The target is a CASTOR ACT domain-containing protein from unclassified Syntrophobacteraceae.

Target sequence: MERPEIFPLQAVHPMILLKFLDLPEDPGVAQLLFSYFQESGIILPFVLEEPGPAGRNLLLLVDAAAAVAATAAEARSLLLDLSQARDLTVEAPVAMVRIFGPHFDIRPGLAAILYNGLARAGVHVLAGSTTITSTLLVVPEQELERLIRVLRTIFRLPRAS

Starting minibinder sequence: NGGRAVIKVTKKEALELLDELFDIVEARLEDYDEVALVITMASGSSINLLYFTREDIESMSREELKELVKESASLLND

Modelled complex:
């Protein structure tokens, strides 16, 4: 019997997504920002740097309780100073969803199937990252249950044997 | 026949009792389509959930399942 493609799912919520826009190119610039989070005891389960039109963007995911402190006006000003970013946007509440697939061959078409399925369902993906062992998605918290349903539909497609 | 069963454990319980945990998950999947394993965090307000179906349990070895729980639990903790 052909085994269907099934992947366990992880979700963490509620969380806050911090997006620092247009950081200077010096890789040491973010050091003070990361030291601040480390010294504050704030765990960063998702860190992504991406190119933007005017510089690098840095996306950080934090626990919602920690983010309440981080979004206060004085904390926002401090985070901007530490990062030297042009701006900081805050998305809350969000959920982090991880799809595990540690030992299956990842077909070149699987990413297309995933993102086409998410697009057809209208799931608003705020950020994503794919490693050899997993894909991580960040969505608004209100999208979480719909996302889970969509993912279970996508990953139940039968495999050719 | 459907729905989602919820099992709530601390990180310590999950890591120390992995075989017993998966025995419970399998038993729940006799009556439910899915099990949500809720791993409570010592200091956070966030809920960490792992979702298992019967096909997930049947397609992965017990050792692979245990490693997945260890990886997931360590991602969000000190």
């Amino acid at each position: 019997m052909e085994r269907p493609e099934i992947f366990p799912l992880q979700a963490v919520h509620p969380m806050i997504l911090l997006k620092f826009l247009d950081l200077p190119e010096d890789p040491g610039v973010a050091q003070l920002l990361f030291s601040y989070f480390q010294e504050s005891g704030i765990i960063l389960p998702f860190v992504l740097e991406e190119p933007g039109p005017a510089g690098r963007n840095l996306l950080l995911l934090v626990d919602a309780a920690a983010a309440v402190a981080a979004t206060a006006a004085e904390a926002r000003s401090l985070l901007l100073d530490l990062s030297q970013a042009r701006d900081l946007t805050v998305e809350a509440p969000v959920a982090m969803v991880r799809i595990f697939g540690p030992h299956f061959d990842i077909r070149p078409g699987l990413a297309a199937i995933l993102y086409n399925g998410l697009a057809r369902a209208g799931v608003h993906v705020l950020a994503g990252s794919t490693t050899i062992t997993s894909t991580l998605l960040v969505v608004p918290e209100q999208e979480l249950e719909r996302l889970i349903r969509v993912l279970r539909t996508i990953f139940r497609l039968p495999r050719a044997s | 026949n459907g729905g989602r069963a919820v099992i709530k454990v601390t990180k310590k319980e999950a890591l120390e009792l992995l075989d017993e945990l998966f025995d419970i998950v399998e038993a729940r999947l006799e009556d439910y389509d899915e099990v949500a394993l809720v791993i409570t965090m010592a200091s956070g307000s966030s809920i960490n959930l792992l979702y298992f179906t019967r096909e997930d349990i049947e397609s992965m070895s017990r050792e692979e399942l245990k490693e997945l729980v260890k990886e997931s639990a360590s991602l969000l903790n000190d």

All structures here were predicted by computer, and every outcome was calculated from the modelled interface rather than measured.

## Design 1: I47S/L49D

The double replacement I47S/L49D was expected to reduce affinity sharply, and the starting sequence remained the working design. The binder's Ile47 and Leu49 lay on its third strand, making backbone hydrogen bonds with the target's His13 and Ala11, respectively. The variant could not be placed reliably on the target. Serine and aspartate keep the same backbone groups, so the trouble probably came from trading hydrophobic side chains for polar ones, though the two effects could not be separated here.

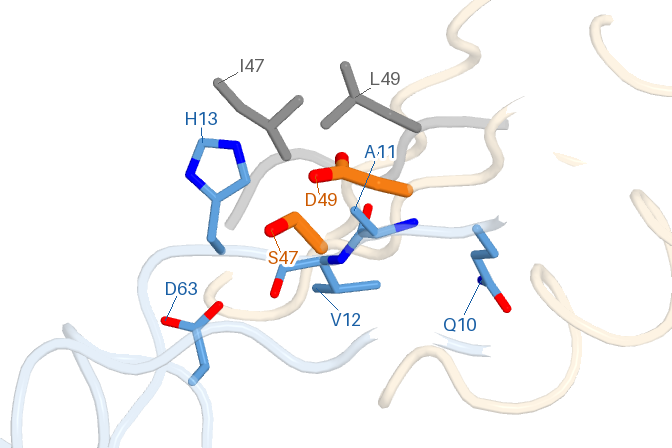
I47S/L49D laid onto the earlier pose near target Ala11 and His13, with old side chains in gray, new ones in orange and target residues in blue. Dashes in these pictures mark polar contacts in a single prediction; the discussion ignores those that don't recur across predictions.

## Design 2: I47S

With I47S alone, computed binding went down steeply. The backbone link from binder Ile47 to target His13 gave way to an uncertain binding position. Isoleucine branches close to the backbone and favors an extended strand, so the smaller, polar serine may have left this stretch less well supported for pairing.

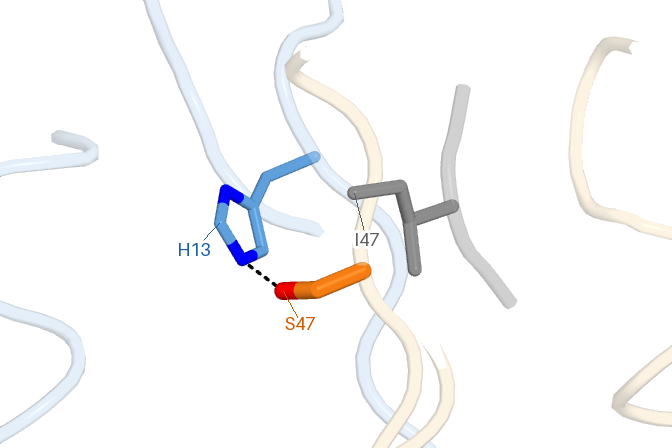
I47S beside target His13.

## Design 3: L49V

L49V gave a much poorer predicted binder. Leu49 had paired with the backbone of target Ala11, whereas the valine variant had no trustworthy pose. Valine is hydrophobic and well suited to strands, so those qualities alone were apparently not enough. Leucine's length and shape may matter for packing around this position.

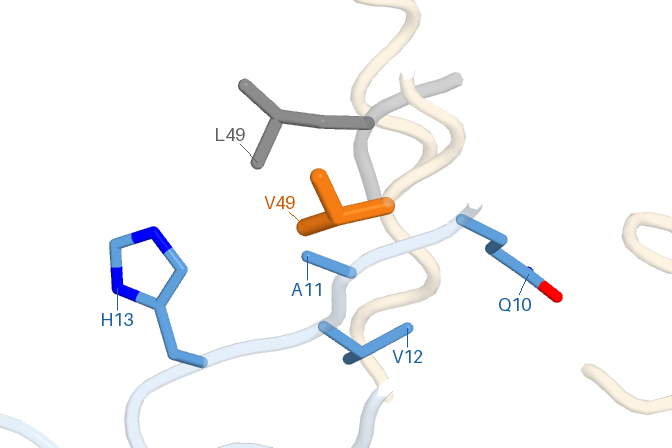
L49V laid onto the earlier pose near target Gln10, Ala11, Val12 and His13.

## Design 4: L49F/L50I

The modelled interface deteriorated badly with L49F/L50I. In the working design, Leu49 was hydrogen-bonded to target Ala11 and Leu50 rested against target Gln10, but the variant's placement was too uncertain to assign contacts. Both replacements preserved hydrophobicity while changing shape, by adding a ring or moving a branch. Either could have disturbed the strand's fit.

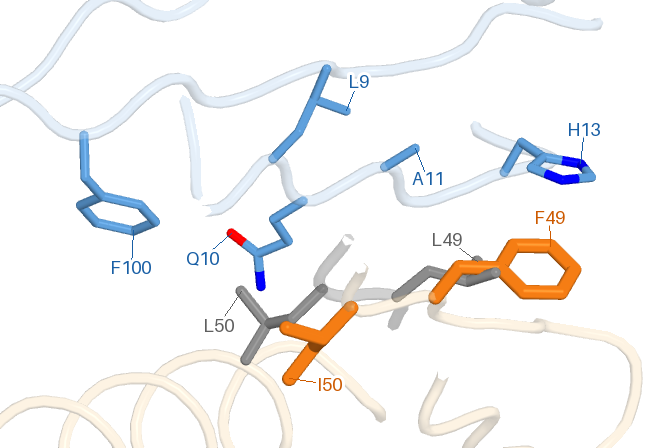
L49F/L50I with target Leu9, Gln10, Ala11, His13 and Phe100.

## Design 5: G44N

G44N was predicted to be strongly deleterious. The binder's Gly44, in the loop before the pairing strand, only grazed target Asp63, and with asparagine no dependable complex emerged. So faint a contact did not explain the loss. Perhaps the loop needed glycine's backbone freedom, or had no room for a side chain.

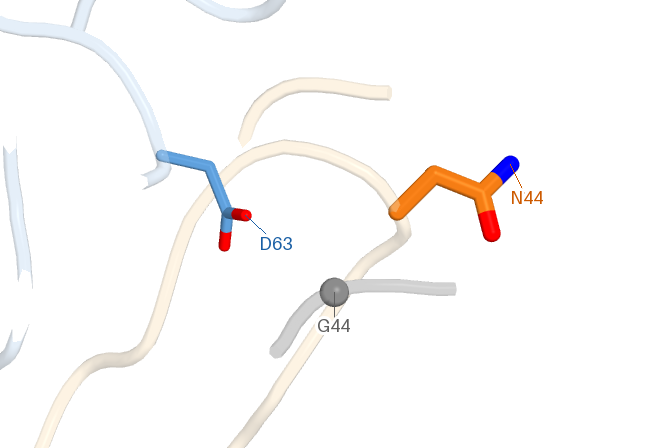
G44N laid onto the earlier pose beside target Asp63.

## Design 6: D56E

D56E was expected to enhance affinity, and it became the working design. Asp56, in the binder's third helix, had lain against target Ile6 and Pro8 and formed a salt bridge with target Arg152. Glutamate kept the bridge and the Pro8 contact, although the Ile6 contact dropped out, as did a backbone hydrogen bond from binder Ser46 to target Asp63. With no new contacts to account for the gain, one possibility is that the longer side chain met the arginine at a more comfortable angle.

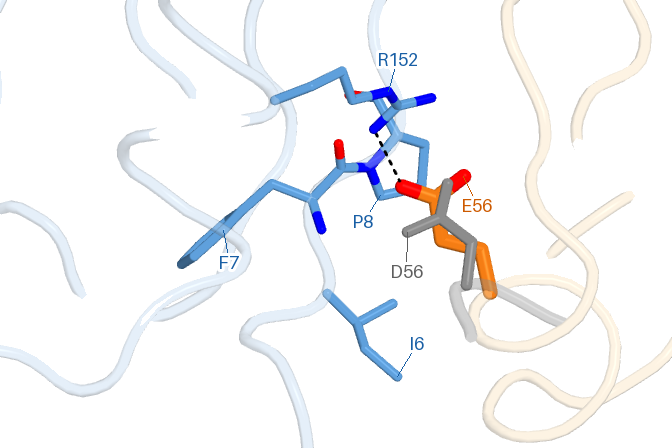
D56E with target Ile6, Phe7, Pro8 and Arg152.

## Design 7: I47S

Made on the design carrying Glu56, I47S lowered computed binding by a wide margin. Where Ile47 had paired with target His13, serine again left the complex poorly defined. The gain in the helix evidently could not compensate for this change in the strand.

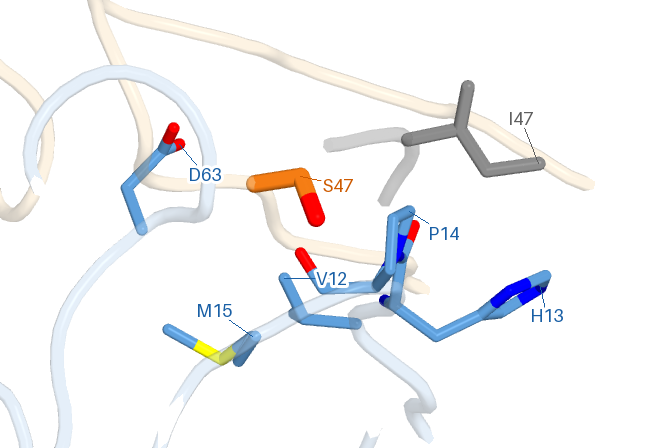
I47S laid onto the earlier pose near target Val12, His13, Pro14 and Asp63.

## Design 8: N48V/L75H

The combination N48V/L75H produced a far poorer predicted binder. On the binder's strand, Asn48 had hydrogen-bonded to target Gln10 and touched target Val12, while Leu75 in the fourth helix leaned on target Arg98. No reliable arrangement was found for the variant. One replacement removed a polar group and the other introduced one, and this design alone could not show which was responsible.

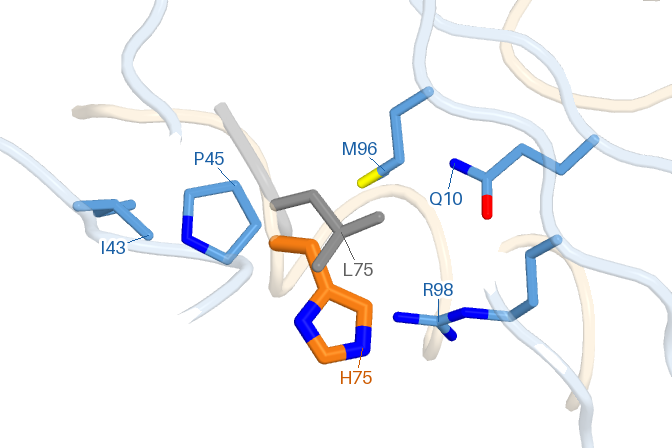
L75H laid onto the earlier pose near target Gln10, Ile43, Pro45, Met96 and Arg98.

## Design 9: L49R/L68N

L49R/L68N was predicted to be highly deleterious. Leu49 had paired with target Ala11, and Leu68, in the binder's fourth helix, had nestled against target Pro8 and Phe100. The variant's position on the target was unresolved. A charge on the strand could have been costly, as could a polar amide against two nonpolar rings, but neither was isolated.

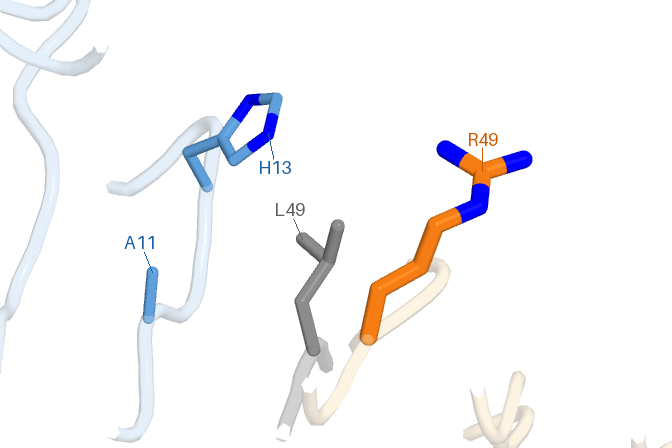
L49R laid onto the earlier pose beside target Ala11 and His13.

## Design 10: N48V

The modelled interface improved with N48V, which joined D56E in the working design. In place of asparagine's contacts with target Gln10 and Val12, valine lay against target His13 and made a backbone hydrogen bond to it. Binder Ile47 also came into contact with target Asp63. Valine's preference for strands may have been worth more than the lost polar bond. This result also pointed to L75H, alone or in combination, as the liability in design 8.

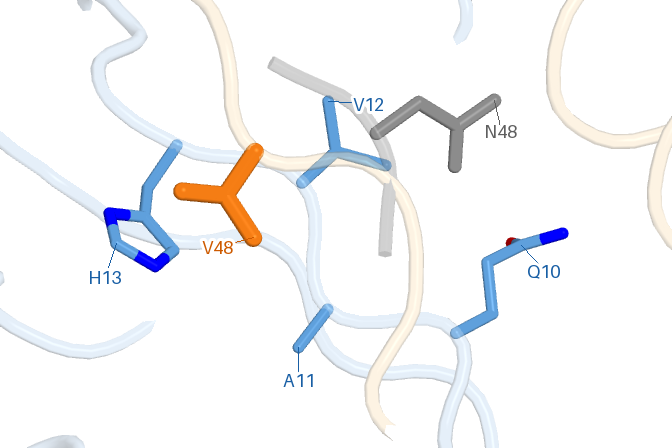
N48V with target Gln10, Ala11, Val12 and His13.

## Design 11: R4D

R4D was expected to reduce affinity greatly. Arg4, on the binder's first strand, had formed a salt bridge with Glu145 on a target helix, and the aspartate variant had no credible pose. Reversing the charge probably turned an attraction into a repulsion, while also shortening the side chain's reach.

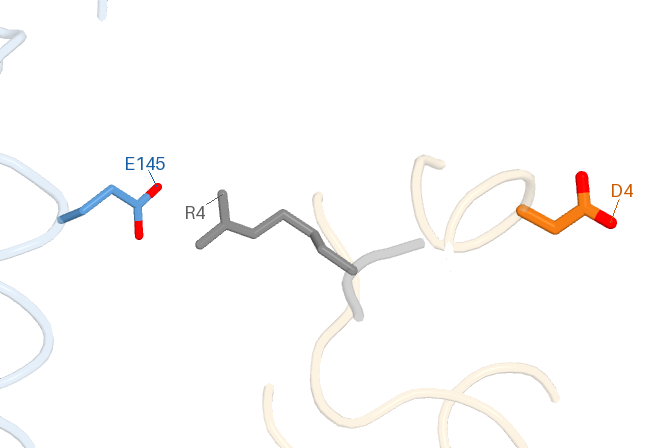
R4D laid onto the earlier pose beside target Glu145.

## Design 12: E56Q

Computed binding went down with E56Q, so Glu56 stayed. In the current working design, the glutamate touched target Ile6, Phe7 and Pro8 and bridged to target Arg152. Glutamine retained only the Pro8 contact. Because the two side chains are nearly the same size, the comparison suggested that the negative charge mattered, perhaps also by holding the side chain against the target's loop.

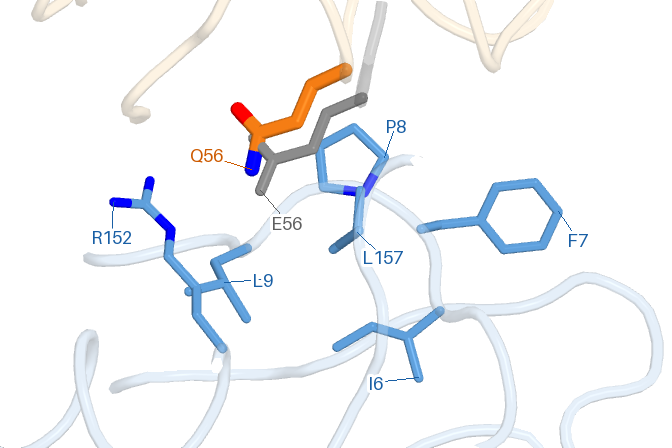
E56Q with target Ile6, Phe7, Pro8 and Arg152.

## Design 13: S46K/S59V

S46K/S59V made a better predicted binder, and both replacements were carried forward. The binder's loop residue Ser46 had by now only brushed target Pro14. Lysine reached target Val12 and Asp63, forming a salt bridge with the latter. In the third helix, Ser59 had hydrogen-bonded to the backbone of target Ile6, whereas valine made no lasting target contact.

The pose shifted too. Binder Ile47 left target Asp63 and took over the backbone bond and packing with target His13 from Val48, which moved against target Val12. The new salt bridge was a plausible source of the gain, but the credit could not be divided between the replacements.

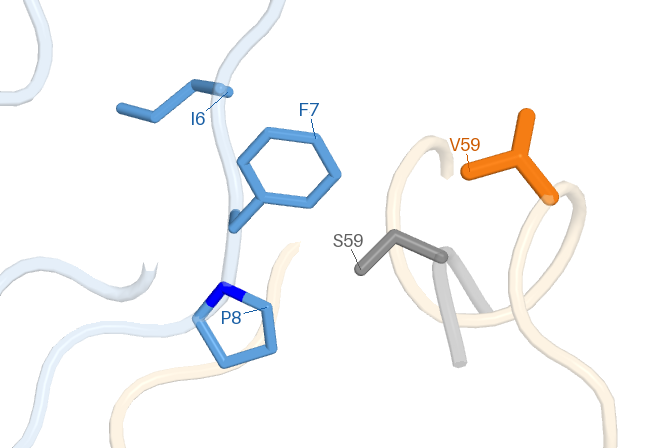
S59V near target Ile6, Phe7 and Pro8.

## Design 14: V38R

With V38R, the modelled interface deteriorated severely. Val38, on the binder's second strand, had no persistent contact with the target. Arginine formed a salt bridge with target Glu145, but the binder's Arg4 lost its own bridge to that residue. Binder Glu34 also parted from target Arg152, and binder Met60 from target Pro8. The new arginine seemed to compete for an acid that already had a partner, unsettling the wider interface.

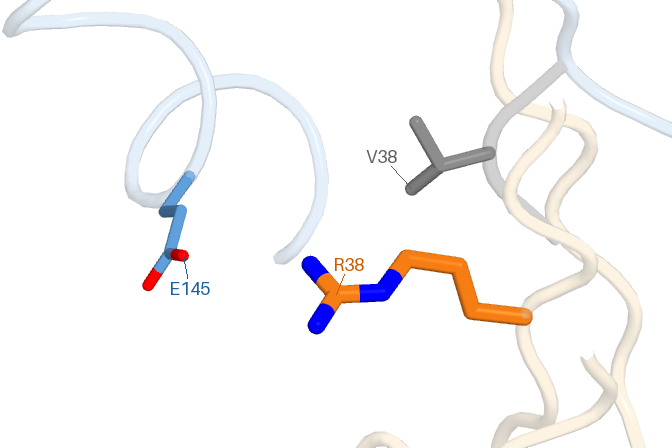
V38R beside target Glu145, with the old binder laid onto the new pose.

## Design 15: V59S

The reversion V59S was expected to reduce affinity substantially, and valine was retained. Val59 had no regular partner on the target, and serine made only marginal contact with target Ile6, without its former hydrogen bond. The contacts did not explain the drop. It did suggest that Val59 had contributed to design 13, since Lys46 without it fared poorly.

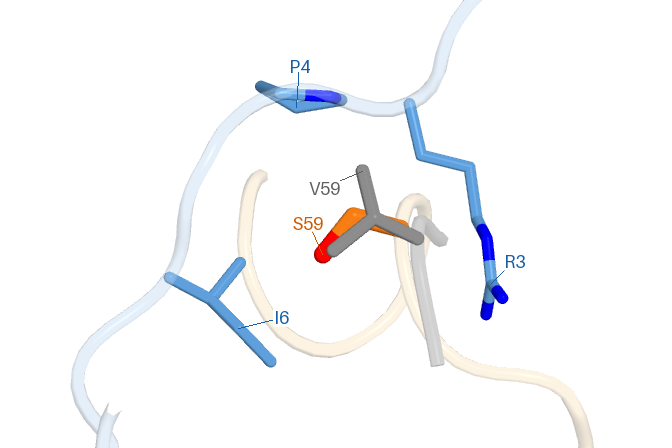
V59S near target Arg3, Pro4 and Ile6.

## Design 16: L49W

L49W sent computed binding far down. Tryptophan preserved leucine's backbone bond and packing with target Ala11, and added packing and a hydrogen bond with target His13. Binder Glu64 also gained a salt bridge to target Arg3. However, target Arg152 lost both its bridge to binder Glu34 and its hydrogen bond to the backbone of binder Tyr51, and binder Met60 left target Pro8. The bulky ring may have won local contacts at the expense of the overall fit.

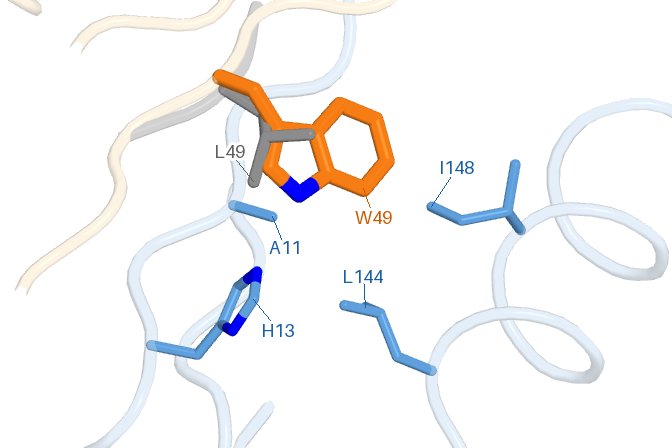
L49W with target Ala11, His13, Leu144 and Ile148.

## Design 17: E58K/V59S

E58K/V59S was predicted to be roughly neutral, leaving the working design unchanged. Neither glutamate nor lysine at binder position 58 held a steady target contact, and Ser59 again just skimmed target Ile6. The salt bridge from binder Glu71 to target Arg98 was lost. Lys58 apparently offset the large penalty of V59S alone, for reasons the contacts did not reveal, so valine was not indispensable.

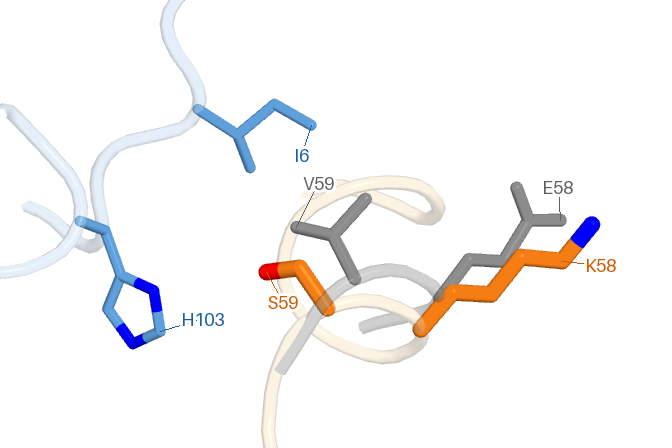
E58K/V59S near target Ile6 and His103.

## What the predictions favor

The best overall was design 13, which carried S46K/N48V/D56E/S59V and was a far better predicted binder than the starting sequence.

Final sequence: NGGRAVIKVTKKEALELLDELFDIVEARLEDYDEVALVITMASGSKIVLLYFTREEIEVMSREELKELVKESASLLND

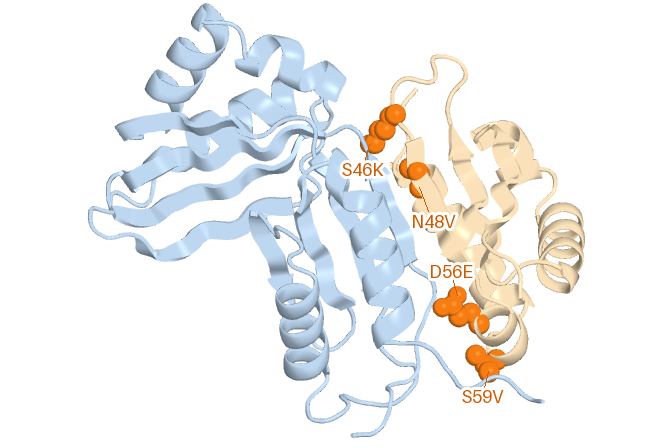
The whole final complex, with the target in pale blue, the binder in pale orange and side chains that differ from the start as orange spheres.

The predictions favor a binder strand whose positions 47, 49 and 51 pair with the backbone of target His13, Ala11 and Leu9. The preferred side chains were isoleucine at 47, valine at 48 and leucine at 49, where both a smaller and a much larger hydrophobic residue were costly. Leu50 against target Gln10, Tyr51 against target Leu9 and Ile148, and Leu68 against target Pro8 and Phe100 supplied further packing, though none was tested alone.

Around that strand, the models favor complementary charges: binder Arg4 for target Glu145, and an acid at 56, preferably glutamate, joining Glu34 at target Arg152. Lys46 suited target Asp63, although its benefit was not isolated. Gly44 and Val59 were worth keeping despite little direct contact, the latter depending on its neighbor at 58.

The changes to avoid are serine at 47, reshaping Leu49, reversing the charge at 4, neutralizing 56, crowding target Glu145 with a second arginine from position 38 and, probably, histidine at 75. New contacts did not raise predicted affinity when they came at the cost of the established ones with target Arg152 and Pro8.